Interviewer: The target is an Rrf2 family transcriptional regulator from Glycomyces: MQVSARGEYAVRIALTLAAEHPRTISASTLASAQGLPRKFAEVILGDLRRAHLVASARGVEGGYRLARGPERISVGEVLRAVDGPLAEVRGRRPEETSYEGAAVNLPRLWVAARAAVRSVLDEVSLEQAASGEFPVRVAELTDEEGAWAPR

The starting design is a minibinder of 80 residues: SKLTLDDMREILEFMKKKNLSEDDQKDLILTYGKQNGLISDDPEKDKFNDDVIDEAFPDDPELRKLFKEYRKERRKKNGQ

Structure prediction before any mutation:
Amino acid sequence: MQVSARGEYAVRIALTLAAEHPRTISASTLASAQGLPRKFAEVILGDLRRAHLVASARGVEGGYRLARGPERISVGEVLRAVDGPLAEVRGRRPEETSYEGAAVNLPRLWVAARAAVRSVLDEVSLEQAASGEFPVRVAELTDEEGAWAPR
Amino acid sequence: SKLTLDDMREILEFMKKKNLSEDDQKDLILTYGKQNGLISDDPEKDKFNDDVIDEAFPDDPELRKLFKEYRKERRKKNGQ
Repeated sequence: MQVSARGEYAVRIALTLAAEHPRTISASTLASAQGLPRKFAEVILGDLRRAHLVASARGVEGGYRLARGPERISVGEVLRAVDGPLAEVRGRRPEETSYEGAAVNLPRLWVAARAAVRSVLDEVSLEQAASGEFPVRVAELTDEEGAWAPR
Repeated sequence: SKLTLDDMREILEFMKKKNLSEDDQKDLILTYGKQNGLISDDPEKDKFNDDVIDEAFPDDPELRKLFKEYRKERRKKNGQ
């Protein structure tokens, strides 16, 4: 699985909103904080709004805030909002893949791989990611031998 | 609000500066195309061909090239 630039910046924007929740923050301020062109930030904020992860407000003091508390939004939800389903296989969902012969069991392997990704990304809230107080499962994974070694 | 050609140029310059991937550029192209009626999920409304690209970007040879490359890849994926 690869996290796109849109996905990475979406998580960074969401964490900025989490740190200031429930305060609204303008698109210009969010873009400046990330070093993004304003319109790129607005594209990302649009995706998050369509996914019901942020709410916008009108007027002079308009801006964006998380649609619910940061403890109730996962990192996985943010990534899906901008990149679509996690762990797709060449643009297909794991359960939608099909193979013949020796490869007939690959869909089960792909489903298991997606479950592993979800077990991390869907179980870490924006609040946990912002504070660094991750679930114990994340600490266990990062403490495994070789977890930080490049491959 | 809709992305303009100036927005596209600014975001592409940012992507180049950050050495962002070709897939990131394709995501931007798709967003712009859908916002401006050049690309649709409805095949009968999808106006995305070389002539439409040439008319949409008369002064932007780099944008024309990126959109045409994206169209070729989209047609291969869709069997068109």

Where do they meet?

Designer: The site includes the target's helical residues Ala5, Arg6, Tyr9, Lys39, Phe40 and Val43, and its loop residues Leu36 and Pro37. The binder's first helix lies against the target's Pro37, Lys39 and Phe40, while its second reaches the target's Ala5 and Arg6. All structures and binding effects here are model predictions, and experiments might show something different.

Interviewer: What happens with Asp24Ser, Asp27Gln and Leu28Gln together in the binder's second helix?

Designer: They are predicted to weaken binding greatly. Originally, Asp24 hydrogen-bonds to the backbone of target Ala5, Asp27 sits near the like-charged target Asp83, and Leu28 grazes target Arg6. The variant cannot be placed reliably on the target. Losing the hydrogen bond may outweigh any relief of repulsion, but the replacements cannot be judged separately.

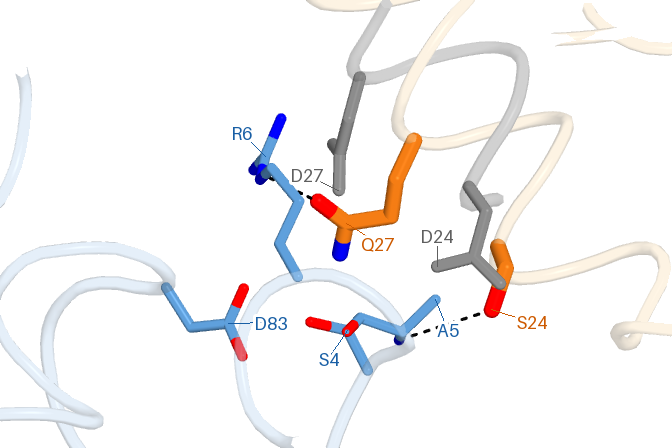
Asp24Ser and Asp27Gln, with old side chains in gray, new ones in orange, and target Ala5, Arg6 and Asp83 in blue. Only one of the repeated predictions is pictured each time, with dashes for its possible hydrogen bonds; the text counts only contacts that most of the models share.

Interviewer: And Leu3Val, in the binder's opening loop?

Designer: The predicted effect is negative. Leu3 rests against target Lys39 and Val43, and with valine the binding arrangement becomes uncertain. Valine is also hydrophobic, but perhaps too short to reach them.

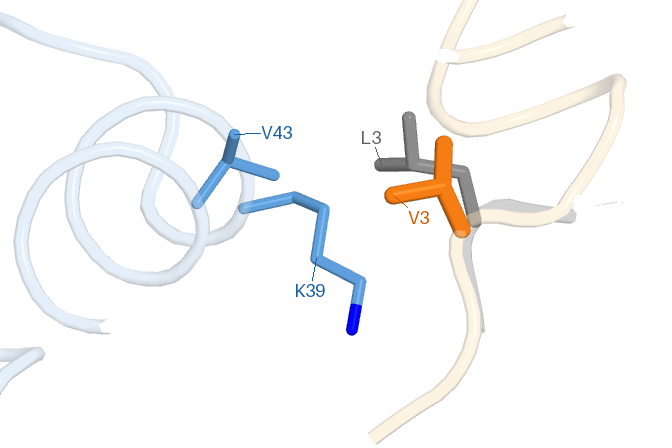
Leu3Val beside target Lys39 and Val43.

Interviewer: What about Phe14Lys, in the binder's first helix?

Designer: It is predicted to be highly damaging. Phe14 nestles among target Tyr9, Leu36, Pro37 and Phe40, whereas the lysine variant finds no dependable fit. A flexible, charged side chain probably suits this largely nonpolar patch poorly.

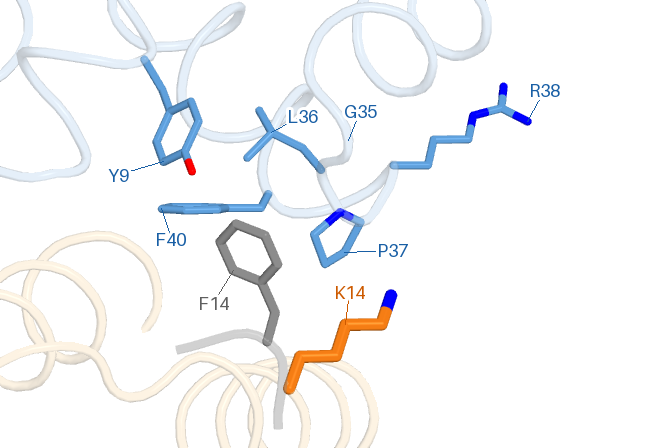
Phe14Lys overlaid on the earlier pose, near target Tyr9, Leu36, Pro37 and Phe40.

Interviewer: How does Phe14Pro fare?

Designer: It is predicted to be strongly deleterious, and no convincing complex emerges. Proline offers no aromatic ring for that same patch, and because it lacks a backbone amide hydrogen, it may also distort the helix.

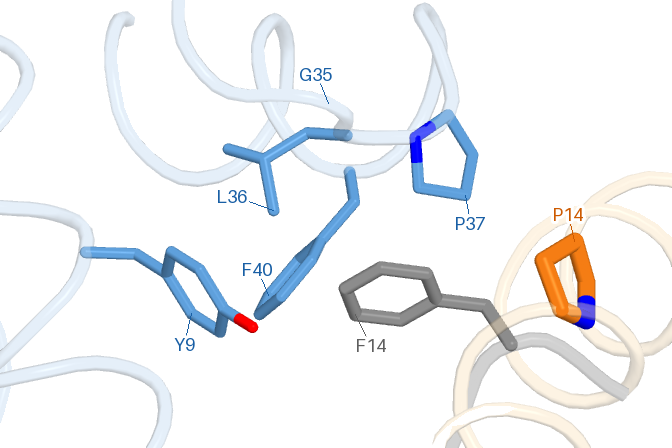
Phe14Pro with target Tyr9, Leu36, Pro37 and Phe40.

Interviewer: What does Thr31Ile do in the binder's second helix?

Designer: It is predicted to strengthen binding. Threonine hydrogen-bonds to target Arg6 and touches target Val43; isoleucine gives up the bond and lies against both. Arginine has a hydrocarbon stretch beneath its charged tip, so nonpolar packing may be worth more here than the hydrogen bond. This variant becomes the best design so far and the basis for further replacements.

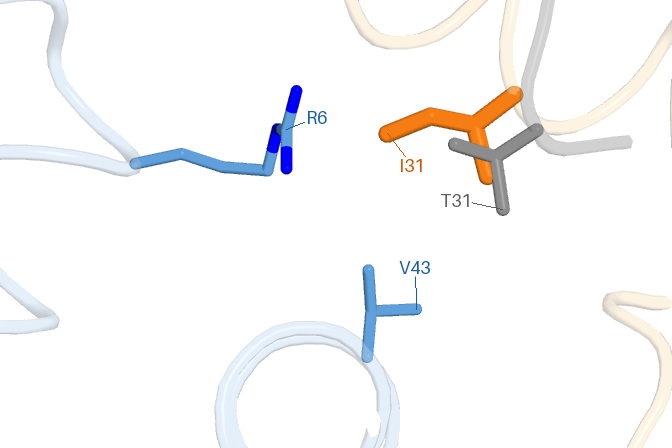
Thr31Ile beside target Arg6 and Val43.

Interviewer: And Ile11Tyr, in the binder's first helix?

Designer: The predicted effect is strongly negative. Ile11 fits against target Pro37, Lys39 and Phe40, but with tyrosine the binder has no trustworthy placement. The larger ring may not fit that space.

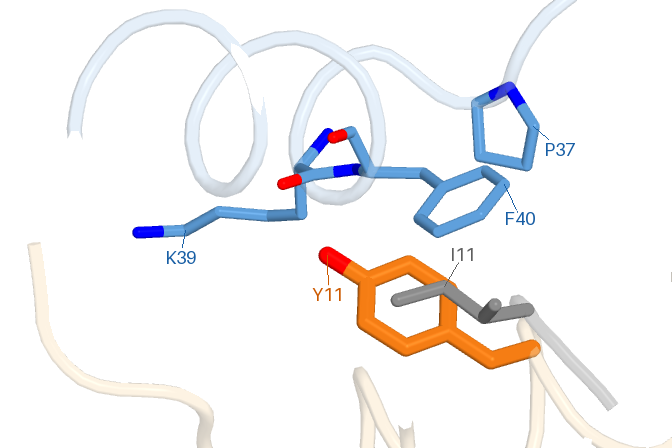
Ile11Tyr superimposed on the earlier pose, with target Pro37, Lys39 and Phe40.

Interviewer: Suppose the binder takes Glu10Arg, Phe14Pro and Asp24His at once?

Designer: Binding is predicted to weaken sharply. Beforehand, Glu10 touches target Pro37, Phe14 covers the nonpolar patch, and Asp24 bonds to target Ala5. Afterward, the interface is unresolved. Phe14Pro is already predicted to be damaging alone, so this says little about the other two.

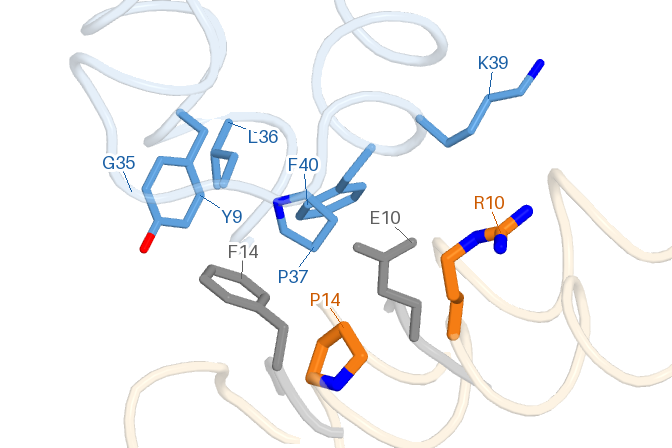
Phe14Pro and Glu10Arg overlaid on the earlier pose, near target Tyr9, Pro37, Lys39 and Phe40.

Interviewer: What about Leu3Ala, Asp7Gln and Ile31Ser?

Designer: That combination is predicted to be very damaging. In the best design so far, Leu3 meets target Val43, Asp7 in the first helix meets target Lys39, and Ile31 meets target Arg6 and Val43. The variant has no clear docking position. Shrinking two hydrophobic side chains could be responsible, though no single replacement can be blamed.

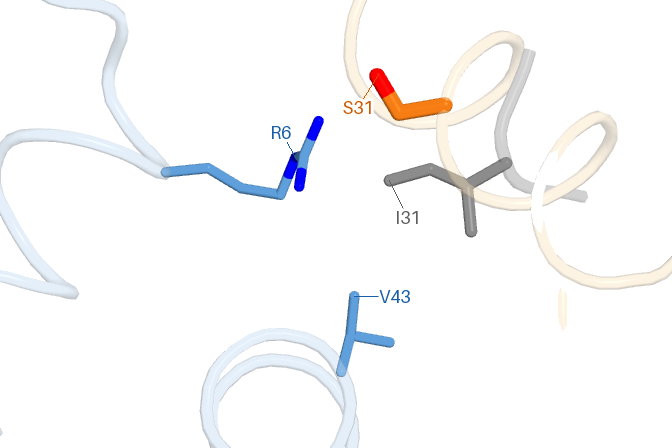
Ile31Ser laid over the earlier pose, beside target Arg6 and Val43.

Interviewer: And Asp27Asn alone, in the binder's second helix?

Designer: It is predicted to be deleterious. In the best design so far, Asp27 forms a salt bridge with target Arg6, which asparagine only brushes. The two side chains are similar in size, so the lost negative charge is the likely cause.

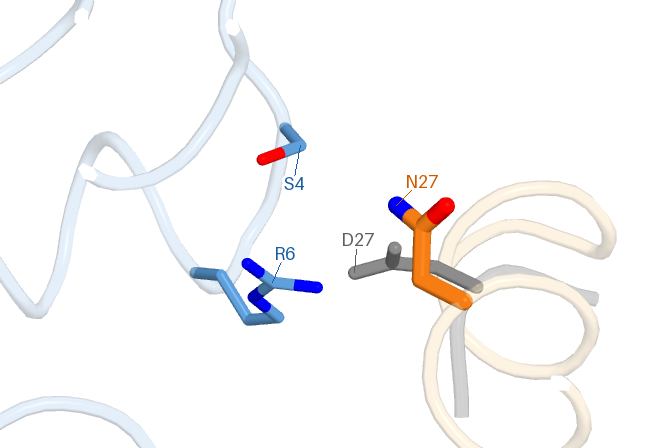
Asp27Asn near target Ser4 and Arg6.

Interviewer: How does the binder respond to Ile11Phe?

Designer: This replacement is predicted to weaken binding severely. Isoleucine's contacts with target Pro37, Lys39 and Phe40 give way to an uncertain arrangement. Since phenylalanine fares like tyrosine, ring bulk or shape seems a better explanation than tyrosine's hydroxyl.

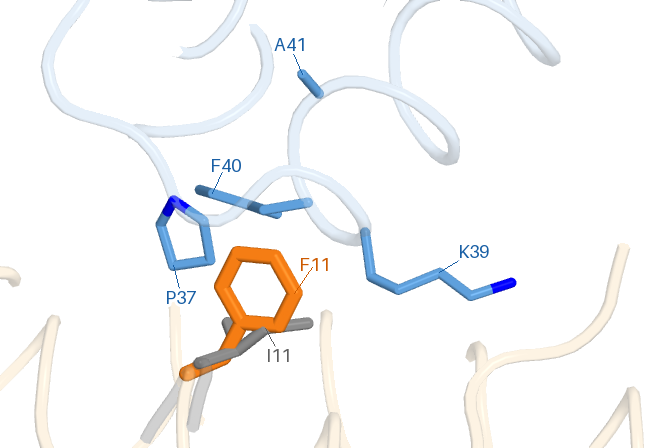
Ile11Phe overlaid on the earlier pose, with target Pro37, Lys39 and Phe40.

Interviewer: What of Met15Glu, in the binder's first helix?

Designer: It has a large negative predicted effect. Met15 leans on target Phe40, and the glutamate variant cannot be positioned with confidence. Burying a carboxylate against an aromatic ring is probably costly.

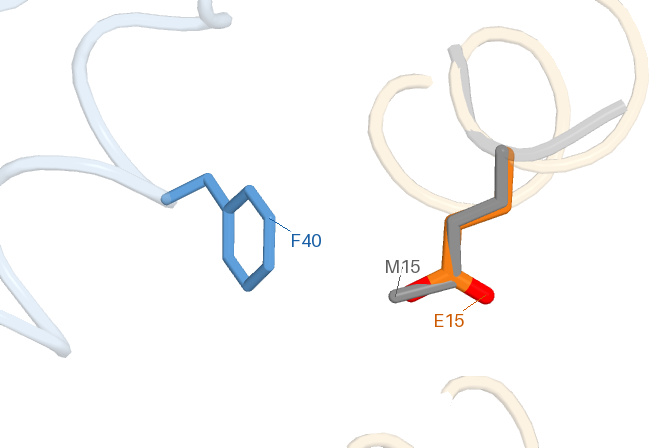
Met15Glu superimposed on the earlier pose, beside target Phe40.

Interviewer: And Leu5Ala, in that same helix?

Designer: It is predicted to be beneficial. Neither leucine nor alanine at this binder position keeps steady contact with the target, so the contacts do not explain the gain. Leu5Ala joins Thr31Ile in the best design so far.

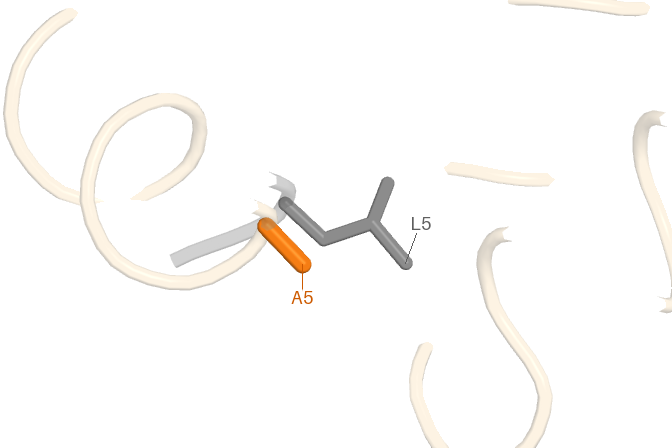
Leu5Ala in the binder, with no target residue close enough to be drawn.

Interviewer: What happens with Ile31Thr, restoring the binder's original residue?

Designer: The reversal is predicted to weaken binding. Threonine regains its hydrogen bond to target Arg6, but isoleucine's packing against target Arg6 and Val43 disappears. Elsewhere, binder Leu20 gains contact with target Ala5, while binder Asp27 loses its salt bridge to target Arg6. Isoleucine may therefore support that bridge as well as pack, and it stays.

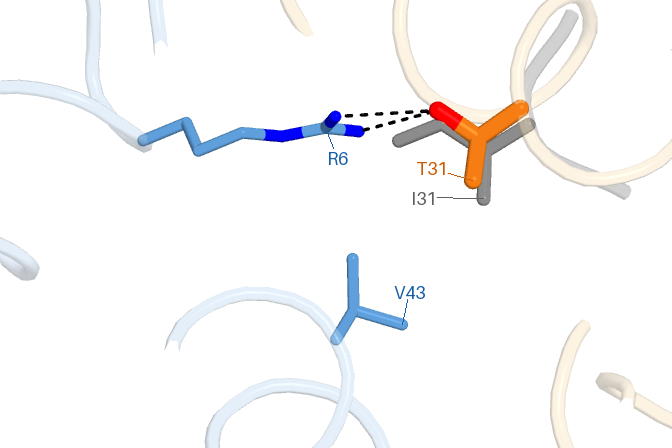
Ile31Thr with target Arg6 and Val43.

Interviewer: How about Phe14Leu, Met15Gln and Leu20Gln together?

Designer: They are predicted to be highly deleterious. Before the change, Phe14 covers the nonpolar patch, Met15 adjoins target Phe40, and the loop residue Leu20 just reaches target Ala5. No reliable binding mode remains. Reduced hydrophobic surface is a plausible cause, but each replacement's share is unknown.

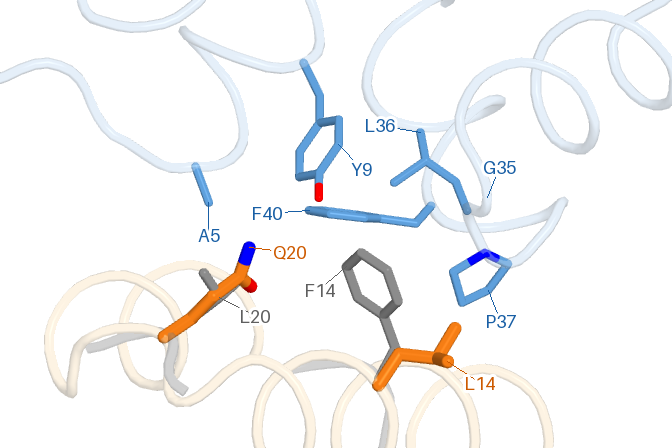
Phe14Leu and Leu20Gln laid over the earlier pose, near target Ala5, Tyr9, Leu36, Pro37 and Phe40.

Interviewer: And Asp24Met by itself?

Designer: It is predicted to be severely damaging. Binder Asp24 both touches target Ala5 and hydrogen-bonds to its backbone; with methionine, the complex is poorly defined. Methionine is a weak hydrogen-bond acceptor, which suggests that extra hydrophobic surface cannot substitute for this polar contact.

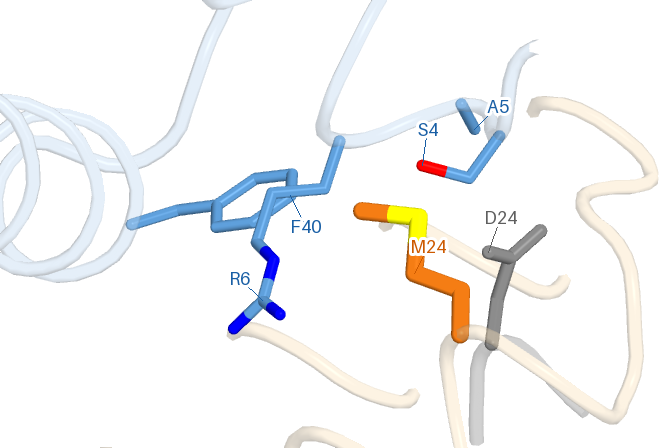
Asp24Met near target Ser4, Ala5, Arg6 and Phe40.

Interviewer: What do Lys2Pro, Ile11Met and Phe14Val do?

Designer: Their predicted effect is strongly negative, and the binder sits differently. In the opening loop, Lys2 skims target Lys39, whereas proline makes no lasting contact. Met11 keeps isoleucine's contacts with target Pro37 and Phe40 but exchanges target Lys39 for Tyr9. Val14 retains target Phe40 but leaves the rest of the patch for target Arg6 and Val43. The Phe14 ring may help set the binder's orientation, although this variant does not isolate it.

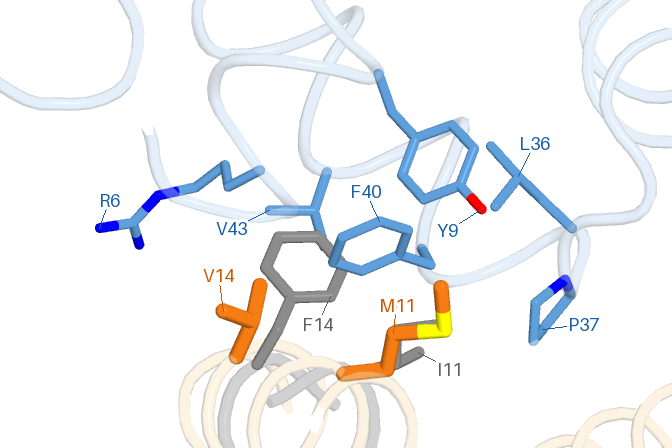
Phe14Val and Ile11Met, with the old binder laid onto the new pose, near target Arg6, Tyr9, Pro37, Phe40 and Val43.

Interviewer: And Leu3Phe, Asn19Gly and Pro43Val, all in binder loops?

Designer: Together they are predicted to be advantageous, and all are kept. In the best design so far, Leu3 rests only on target Val43, while Phe3 also reaches target Lys39. Binder positions 19 and 43 have no steady target contact before or after.

Other contacts shift too. Binder Leu20 settles against target Ala5, and binder Leu28 against target Arg6 and Phe40. Meanwhile, binder Glu10, Ile11 and Met15 lose their packing with target Pro37, Lys39 and Phe40, respectively. The larger side chain at position 3 may help, but so might altered loop shapes, so the credit belongs to the set.

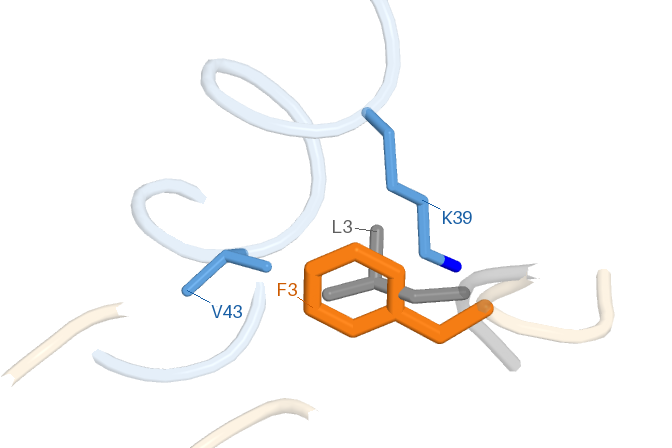
Leu3Phe beside target Lys39 and Val43.

Interviewer: Which design is best overall?

Designer: The one carrying Leu3Phe, Leu5Ala, Asn19Gly, Thr31Ile and Pro43Val: SKFTADDMREILEFMKKKGLSEDDQKDLILIYGKQNGLISDDVEKDKFNDDVIDEAFPDDPELRKLFKEYRKERRKKNGQ

Together these replacements are predicted to strengthen binding greatly over the start, and the interface is modelled with confidence.

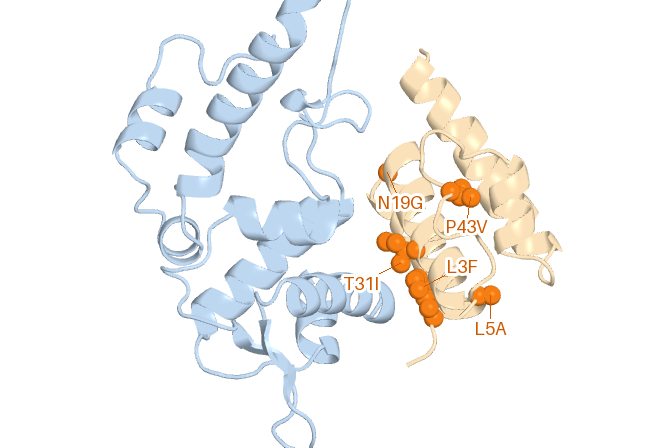
The whole final complex, with the target in pale blue, the binder in pale orange, and side chains that differ from the start as orange spheres.

Interviewer: What does this target want from a binder?

Designer: The predictions favor hydrophobic packing supported by specific polar contacts. On the binder's first helix, they favor phenylalanine at 14 against target Tyr9, Leu36, Pro37 and Phe40, and isoleucine at 11 against target Pro37 and Phe40. On the second, they favor isoleucine at 31 against target Arg6 and Val43, aspartate at 24 for the backbone of target Ala5, and aspartate at 27 for the charge of target Arg6. A large hydrophobic residue at binder position 3 appears to suit target Lys39 and Val43. Alanine is preferred to leucine at binder position 5, for reasons the contacts do not reveal.

In the binder, the predictions argue against aromatic rings at 11, lysine or proline at 14, glutamate at 15 and a shorter side chain at 3. They also disfavor small polar residues at 31 and giving up the aspartate at either 24 or 27.